# Reading a nanobody interface with a bacterial mRNA interferase

The target, a bacterial mRNA interferase: MKSKTGIVTPLLRGDVYLVNLDPIVGKEIGKARPAVIIQNDIGNKFSPVTIIAPISSIKEITKPLPIMIHLQKGEGGLKEESFVDCGQIRTIDKEQRLITKFGSLDREKMFDVDKAIKISLALR

The starting nanobody: EVQLVESGGGLVQPGRSLTLSCAASGFTIIDLEMGWYRQAPGKQRELVAAYDVDKINYADSVKGRFTISRDNAKNSIYLQMNSLRPEDTALYYCAAKDFRRFAFYWGQGTQVTVSS

Computed backbone of the complex, before any changes:
Amino acid sequence: MKSKTGIVTPLLRGDVYLVNLDPIVGKEIGKARPAVIIQNDIGNKFSPVTIIAPISSIKEITKPLPIMIHLQKGEGGLKEESFVDCGQIRTIDKEQRLITKFGSLDREKMFDVDKAIKISLALR
Amino acid sequence: EVQLVESGGGLVQPGRSLTLSCAASGFTIIDLEMGWYRQAPGKQRELVAAYDVDKINYADSVKGRFTISRDNAKNSIYLQMNSLRPEDTALYYCAAKDFRRFAFYWGQGTQVTVSS
Repeated sequence: MKSKTGIVTPLLRGDVYLVNLDPIVGKEIGKARPAVIIQNDIGNKFSPVTIIAPISSIKEITKPLPIMIHLQKGEGGLKEESFVDCGQIRTIDKEQRLITKFGSLDREKMFDVDKAIKISLALR
Repeated sequence: EVQLVESGGGLVQPGRSLTLSCAASGFTIIDLEMGWYRQAPGKQRELVAAYDVDKINYADSVKGRFTISRDNAKNSIYLQMNSLRPEDTALYYCAAKDFRRFAFYWGQGTQVTVSS
């Protein structure tokens, strides 16, 4: 696991992690960014992969879309306002790409994320 | 307020050693991806050594000569520079990425000059 203490931390839906999205093309600052785990917890426990929605700084967002969920300072362990971008959902390898946990989103925020995912993927 | 303060630069002869220090304040370096960069006159700023996720990245030109380290209790990182060459002459910057704030910070730099 990625912890130096050897403790295995369960991966749960709603967790906010620093994730490595390398390789990248162009203009991302650094190789890594925050993301929220959106895969169900059975998958999170038993699959070698998980599914994330990346989190972007408000400085990167010119016009927020309905598929972007606003996070206030402090939510998910983040220290500035940001948006969960449910239009850029990605499957990632757990072992290779998850770096460290920053925090978790609460149930009310994840309800909003669920709605954004449904819009993004045209689900009822 | 976040600050990064470099020290330890100077004028040294080829083949000698220097240790650079970078003290951080306003945040804890445990939460940051930190490193050393340098800019020689007329050239672009380049990576020297950085903590990158689970590993340390070194520029090819400094591998085996330079070592990055950190002391979380002192909230500082260091660059041990051995076997210095004239081409190592540059302004050396400490940098930090704070992924929780979506921010990148630079120090003011410390000059290293390697000359006879």

The site includes a largely nonpolar strand surface (target Leu18, Pro34, Ile55, Ile99 and Phe102), a loop from Gly77 to Glu81, and a partly helical stretch from Gly26 to Gly30. The binder has three variable loops, CDR1 to CDR3, set on a framework. Numbering is sequential along each chain and follows no antibody scheme.

Every structure and binding effect here comes from computation, with nothing measured. Each round changes binder residues in the incumbent, the best design so far, and is judged against it.

## CDR3 and the surfaces facing it

Problem 1. What does Phe99→Leu + Phe102→Asn do in CDR3?

Solution. The pair is expected to hurt greatly. Binder Phe99 rests on target Leu18, Ala32 and Phe102, while binder Phe102 sits against target Pro34, Ile55, Ser56, Ser57 and Ser82. The variant has no reliable placement. Lost aromatic packing is a plausible cause, but neither change can be singled out.

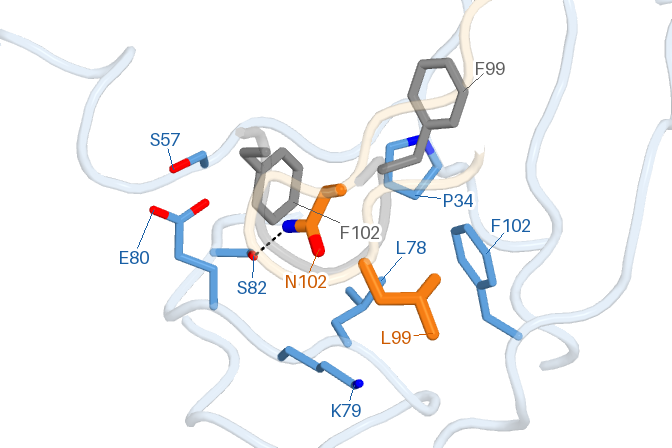
Phe99→Leu + Phe102→Asn, with old side chains gray, new ones orange, and target residues including Pro34, Ser57 and Phe102 blue. Throughout, dashed lines are the polar contacts of just the one model drawn; the text goes by what most predictions agree on, which may be fewer bonds.

Problem 2. How do two acids fare in that loop, Arg101→Asp + Phe102→Glu?

Solution. By the score, they are far inferior. Binder Arg101 lies along target Lys79 and Glu80, and the variant's position is uncertain. Both acids may be repelled by target Glu80, and burying a charge in place of a ring is usually costly.

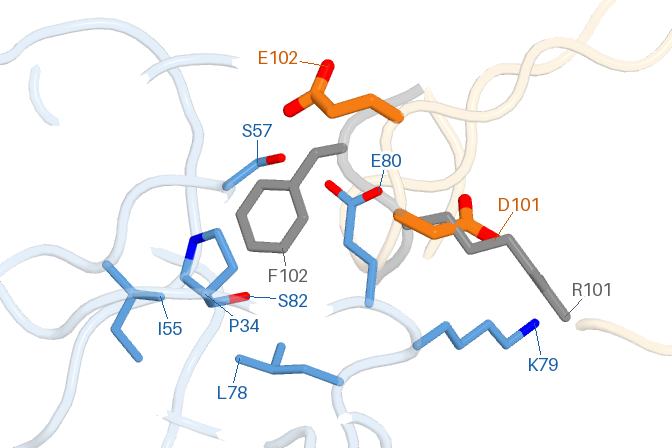
Arg101→Asp + Phe102→Glu, with target Pro34, Ile55, Lys79 and Glu80.

Problem 3. What about Arg100→Asn alone, also in CDR3?

Solution. This is computed to be strongly unfavorable. Binder Arg100 hydrogen-bonds to the backbone of target Gly77, pairs backbone to backbone with target Lys79, and leans on target Lys79 and Phe102. With asparagine, no convincing complex emerges. The shorter side chain probably cannot supply both the reach and the packing.

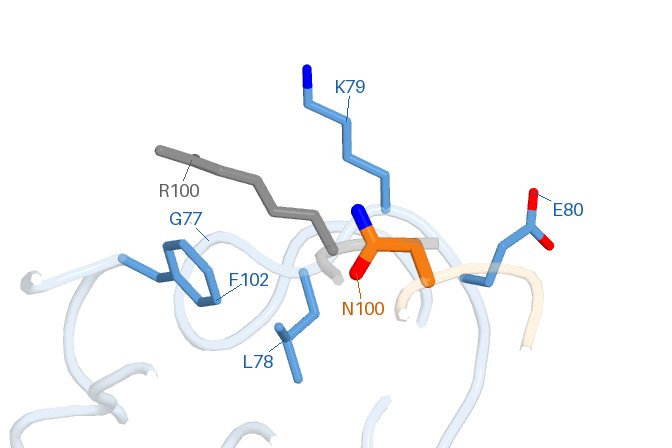
Arg100→Asn overlaid on the earlier pose, with target Gly77, Lys79 and Phe102.

Problem 4. What does one added hydroxyl do, as in Phe102→Tyr?

Solution. It is expected to hurt severely, and the binder can no longer be placed with confidence. Since the ring is retained, the likely inference is that the niche around target Pro34 and Ile55 lacks room or a suitable partner for the hydroxyl.

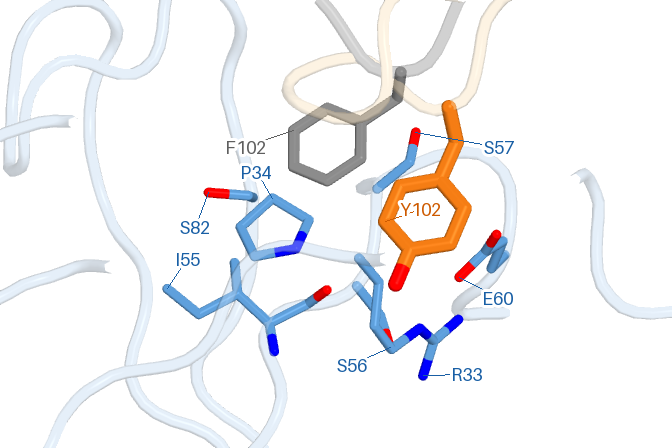
Phe102→Tyr overlaid on the earlier pose, with target Pro34, Ile55 and Ser82.

Problem 5. How does Val53→Asn + Phe102→Met, spanning CDR2 and CDR3, compare?

Solution. The score rates it far inferior. Binder Val53 touches target Ile99, a nonpolar partner less suited to asparagine, and methionine lacks the flat shape of binder Phe102. Either could matter, and the variant gives no dependable structure to separate them.

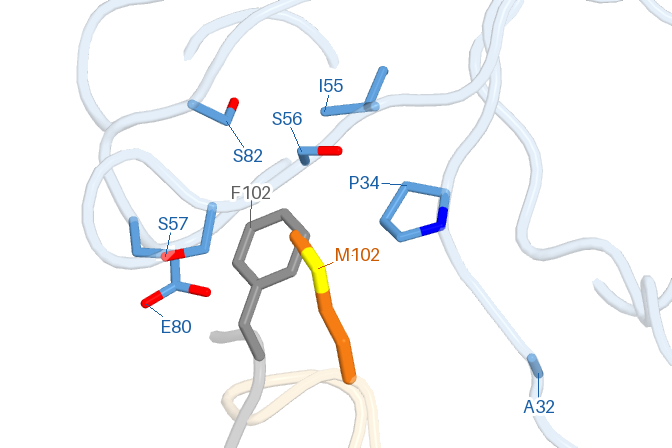
Phe102→Met, with target Pro34, Ile55, Ser57 and Ser82.

## The loop around target Lys79

Problem 6. What happens with a small polar residue, Arg100→Ser?

Solution. The change is computed to be unfavorable, though less so than asparagine. Serine is presumably too short to bridge target Gly77 and Phe102 as arginine does. With its pose unresolved, the contacts do not explain the milder penalty.

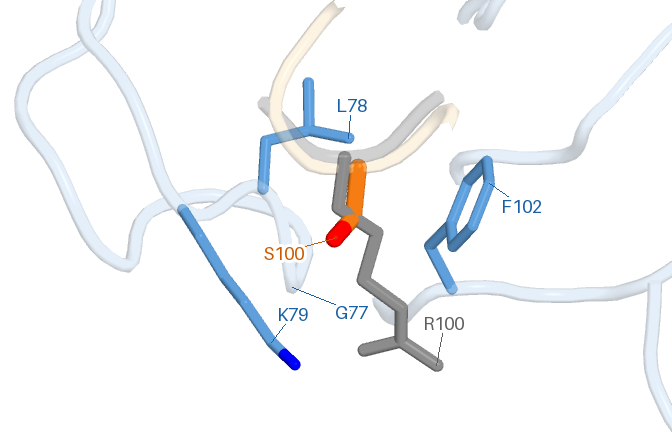
Arg100→Ser, with target Gly77, Leu78, Lys79 and Phe102.

Problem 7. What does reversing the neighboring charge, Arg101→Glu, do?

Solution. The reversal is expected to hurt. Binder Arg101 sits near the like charge of target Lys79, which makes an acid look attractive, but it also contacts target Glu80. Glutamate may exchange one repulsion for another while giving up packing, though no trustworthy pose confirms this.

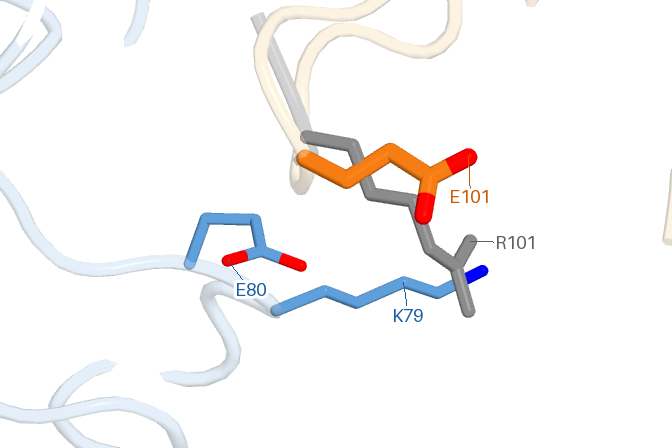
Arg101→Glu, with target Lys79 and Glu80.

## Along CDR2 and CDR3

Problem 8. How does Tyr51→Ile fare in CDR2?

Solution. It is about level by the score, and the incumbent stays. Neither side chain makes a lasting contact with the target. The contact between binder Val53 and target Ile99 disappears at no evident net cost.

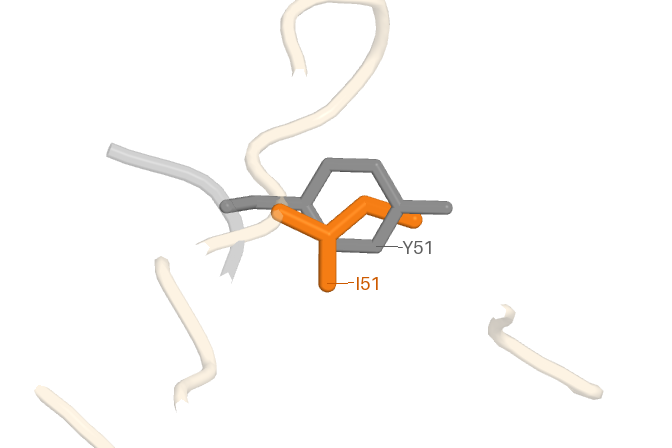
Tyr51→Ile, with no target residue near enough to draw.

Problem 9. What follows from Phe99→Tyr + Phe102→Pro in CDR3?

Solution. The computed effect is very unfavorable, leaving no well-defined complex. Tyrosine brings a hydroxyl toward the nonpolar patch at target Leu18, while proline removes the ring beside target Pro34 and constrains the loop's backbone. Their separate costs are unknown.

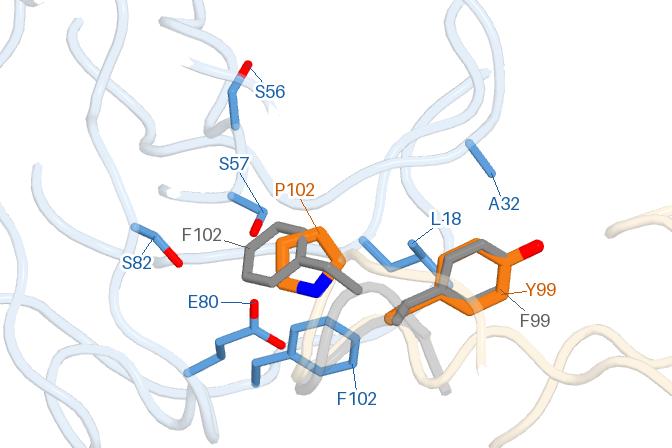
Phe99→Tyr + Phe102→Pro, with target Leu18, Ala32, Ser57 and Phe102.

Problem 10. What about Lys97→Asp, at the beginning of CDR3?

Solution. This is far inferior by the score. Binder Lys97 only grazes target Gly30, and the variant cannot be positioned reliably, so the contacts do not account for the size of the effect. The reversed charge might disturb the loop's shape.

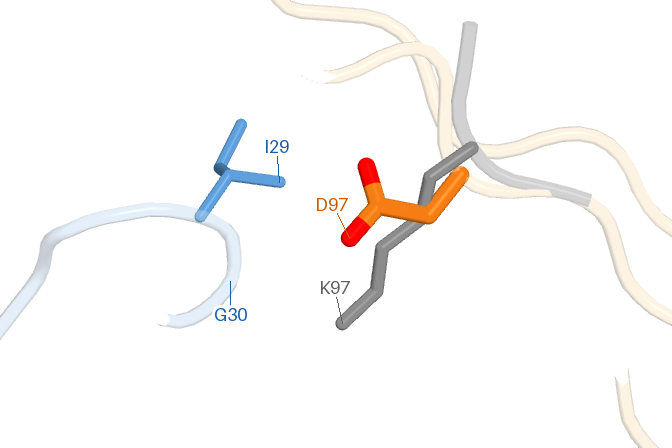
Lys97→Asp overlaid on the earlier pose, with target Ile29 and Gly30.

Problem 11. How does a polar ring compare, with Arg100→His?

Solution. Histidine is expected to hurt badly, and it yields no settled pose. It can both pack and hydrogen-bond, but probably cannot reproduce arginine's reach to the backbone of target Gly77.

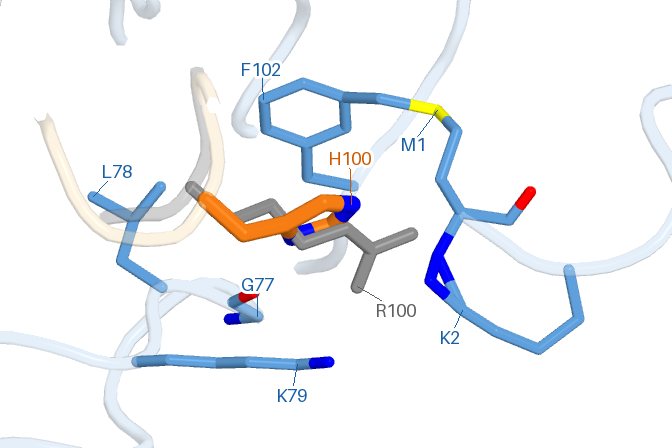
Arg100→His, with target Gly77, Lys79 and Phe102.

## The three CDRs and the target's strands

Problem 12. What does Glu33→Arg do in CDR1?

Solution. It is computed to be favorable and is carried forward in the new incumbent. The glutamate has no consistent target contact, whereas arginine lies against target Ile29, and the binder shifts its pose. Because that partner is nonpolar, the gain may reflect arginine's hydrocarbon stem or the removal of the acid more than the positive charge.

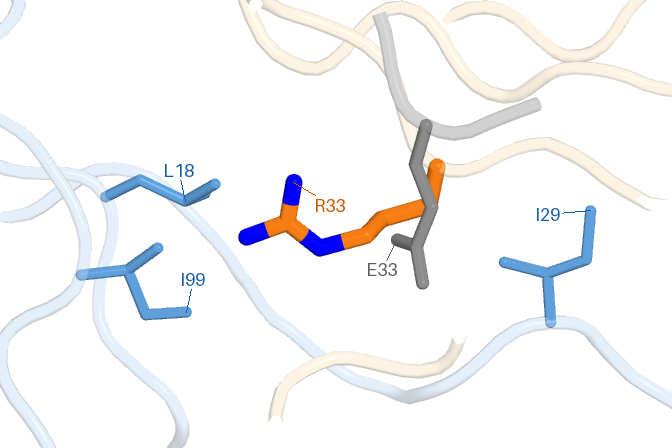
Glu33→Arg, with target Leu18, Ile29 and Ile99.

Problem 13. On this background, how does Arg100→Asp fare in CDR3?

Solution. By the score it is far inferior, and its placement is doubtful. Aspartate is short and cannot donate a side-chain hydrogen bond to the backbone of target Gly77. As with asparagine, serine and histidine, the result suggests a need for arginine's length and donor-rich tip.

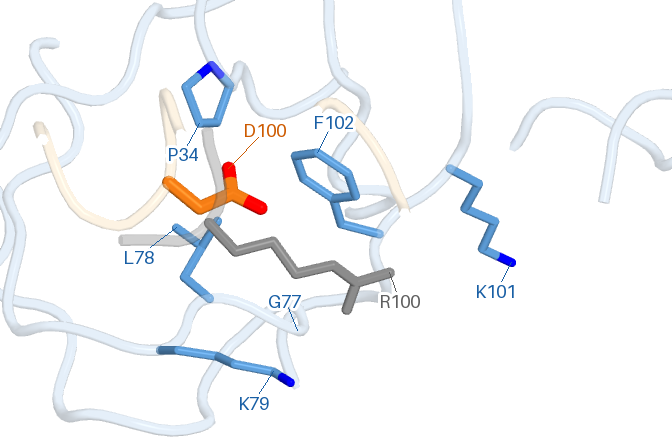
Arg100→Asp overlaid on the earlier pose, with target Gly77, Lys79 and Phe102.

Problem 14. What comes of removing a CDR2 side chain, Asp54→Gly?

Solution. The change is computed to be roughly neutral and is not kept. Neither residue holds a contact with the target, so there seems to be little to gain or lose.

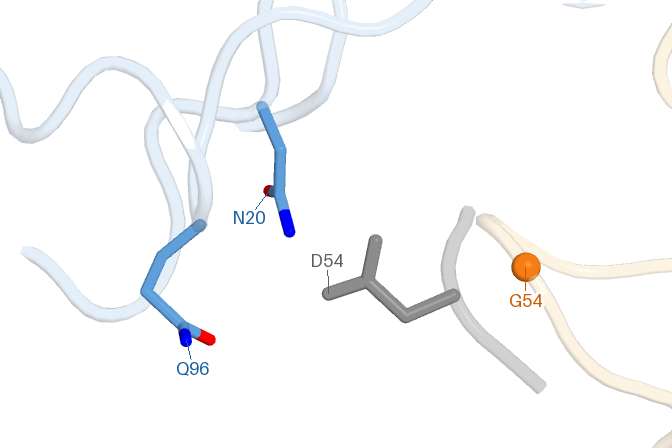
Asp54→Gly, with target Asn20 and Gln96.

Problem 15. And what of Asp52→Leu, two positions away?

Solution. Leucine is expected to help, and it joins binder Arg33 in the incumbent. The aspartate has no stable partner on the target, while leucine settles against target Ile99. Matching two branched hydrocarbon side chains probably buries useful nonpolar surface.

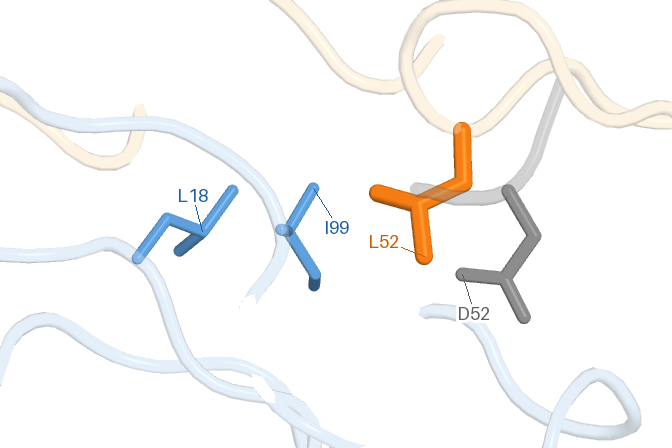
Asp52→Leu, with the old binder overlaid on the new pose beside target Leu18 and Ile99.

Problem 16. How does Arg33→Leu + Phe99→Val, across CDR1 and CDR3, compare?

Solution. The pair is superior by the score and enters the incumbent, which keeps Leu52. Binder position 33 exchanges target Ile29 for Leu18. Binder Val99 retains target Leu18 and Phe102, gives up Ala32, and adds target Arg33 and Pro34.

Elsewhere, binder Tyr37 gains a hydrogen bond to target Glu28, binder Leu47 meets target Lys27, and binder Lys97 bonds to the backbone of target Gly30. Smaller nonpolar side chains may let the surfaces fit more closely, but neither change can take the credit alone.

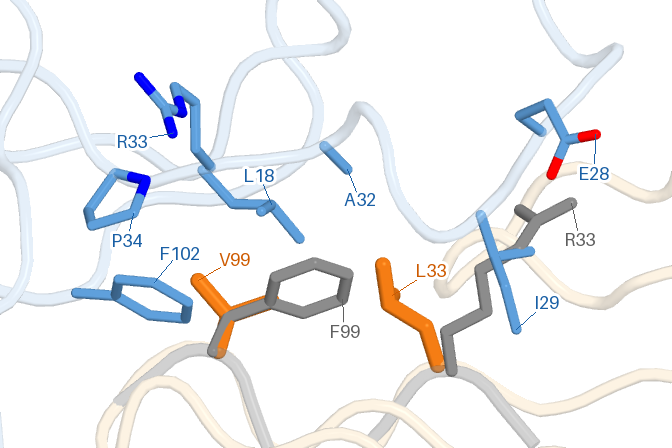
Arg33→Leu + Phe99→Val, with target Leu18, Ile29, Arg33, Pro34 and Phe102.

## Around target Gly26 to Pro34

Problem 17. What is the effect of Lys97→Leu + Phe102→His in CDR3?

Solution. It is computed to be highly unfavorable, with no credible pose. In the incumbent, Lys97 hydrogen-bonds to the backbone of target Gly30 and Ala32, which a leucine side chain cannot do. Histidine also puts a polar ring beside target Pro34 and Ile55, and that alone might explain the loss.

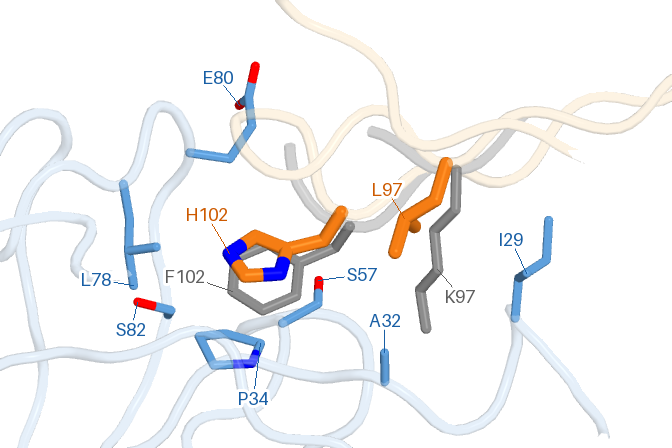
Lys97→Leu + Phe102→His overlaid on the earlier pose, with target Ile29, Ala32 and Pro34.

Problem 18. What about Lys97→Tyr + Phe102→Ser at the same positions?

Solution. Together they are expected to hurt greatly, and the complex is again poorly defined. A bulky ring replaces the amine near target Gly30, while serine probably leaves the niche at target Pro34 underfilled. The two effects cannot be separated.

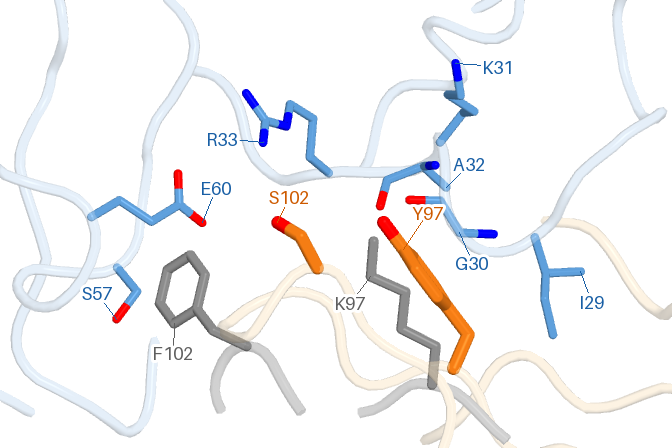
Lys97→Tyr + Phe102→Ser overlaid on the earlier pose, with target Gly30, Ala32 and Ser57.

Problem 19. How does Asn57→Ser + Phe104→Asp, in CDR2 and CDR3, fare?

Solution. The score is essentially unchanged, so the incumbent stands. Binder Asn57 rests against target Gly26, and serine instead hydrogen-bonds to that residue's backbone. Binder Phe104 covers target Ile29 and Gly30, whereas aspartate finds no regular partner.

Binder Tyr37 and Leu47 gain packing with target Glu28 and Ile29 respectively, while binder Lys97 loses its bonds to target Gly30 and Ala32. Gains and losses may cancel.

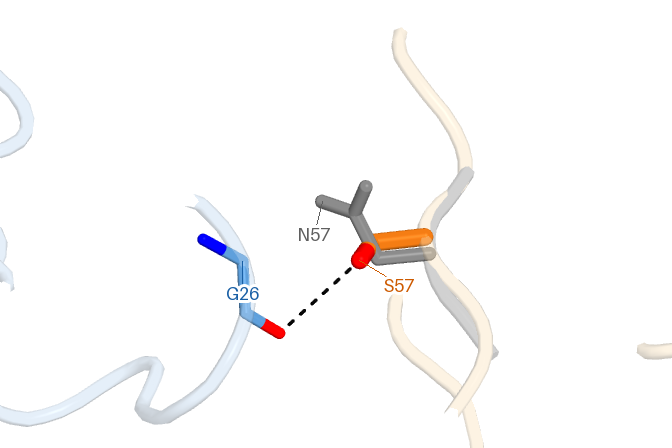
Asn57→Ser, with target Gly26.

## The whole interface

The best design overall is the incumbent from round 16: EVQLVESGGGLVQPGRSLTLSCAASGFTIIDLLMGWYRQAPGKQRELVAAYLVDKINYADSVKGRFTISRDNAKNSIYLQMNSLRPEDTALYYCAAKDVRRFAFYWGQGTQVTVSS

It differs from the start by Glu33→Leu + Asp52→Leu + Phe99→Val and is far superior to it by the score. Its interface is predicted with moderate confidence.

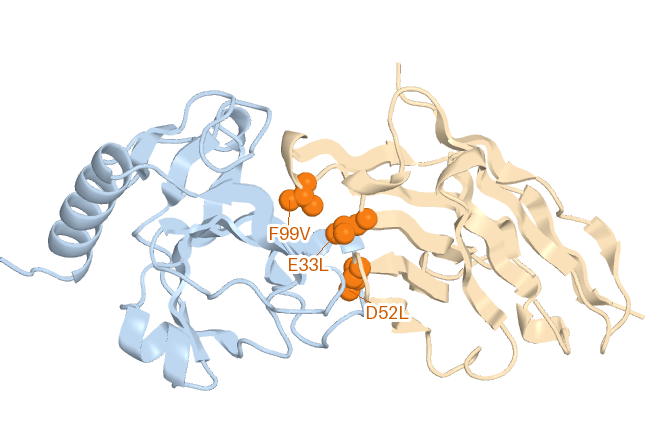
The final complex, with the target pale blue, the binder pale orange, and side chains that differ from the start as orange spheres.

What does this target want from a binder? The predictions favor a CDR3 anchored by Arg100, reaching the backbone of target Gly77, and by Phe102, seated against target Pro34 and Ile55. Every replacement tried for binder Arg100 is computed to be unfavorable. So is every variant lacking binder Phe102, although only tyrosine is tested alone.

Around these anchors, the predictions favor aliphatic side chains: binder Leu52 against target Ile99, and binder Leu33 and Val99, supported only as a pair, around target Leu18. The binder's framework extends the modelled interface through Tyr37 and Leu47, which meet target Lys27 to Ile29. Binder positions 51 and 54, and 57 and 104 together, appear tolerant of the changes tried.

The predictions argue against acids in place of binder Lys97 or Arg101, even though the lysine's hydrogen bonds seem replaceable and the arginine lies near a like charge. They also argue against shortening binder Arg100 or altering the plain aromatic ring of binder Phe102, even by a hydroxyl.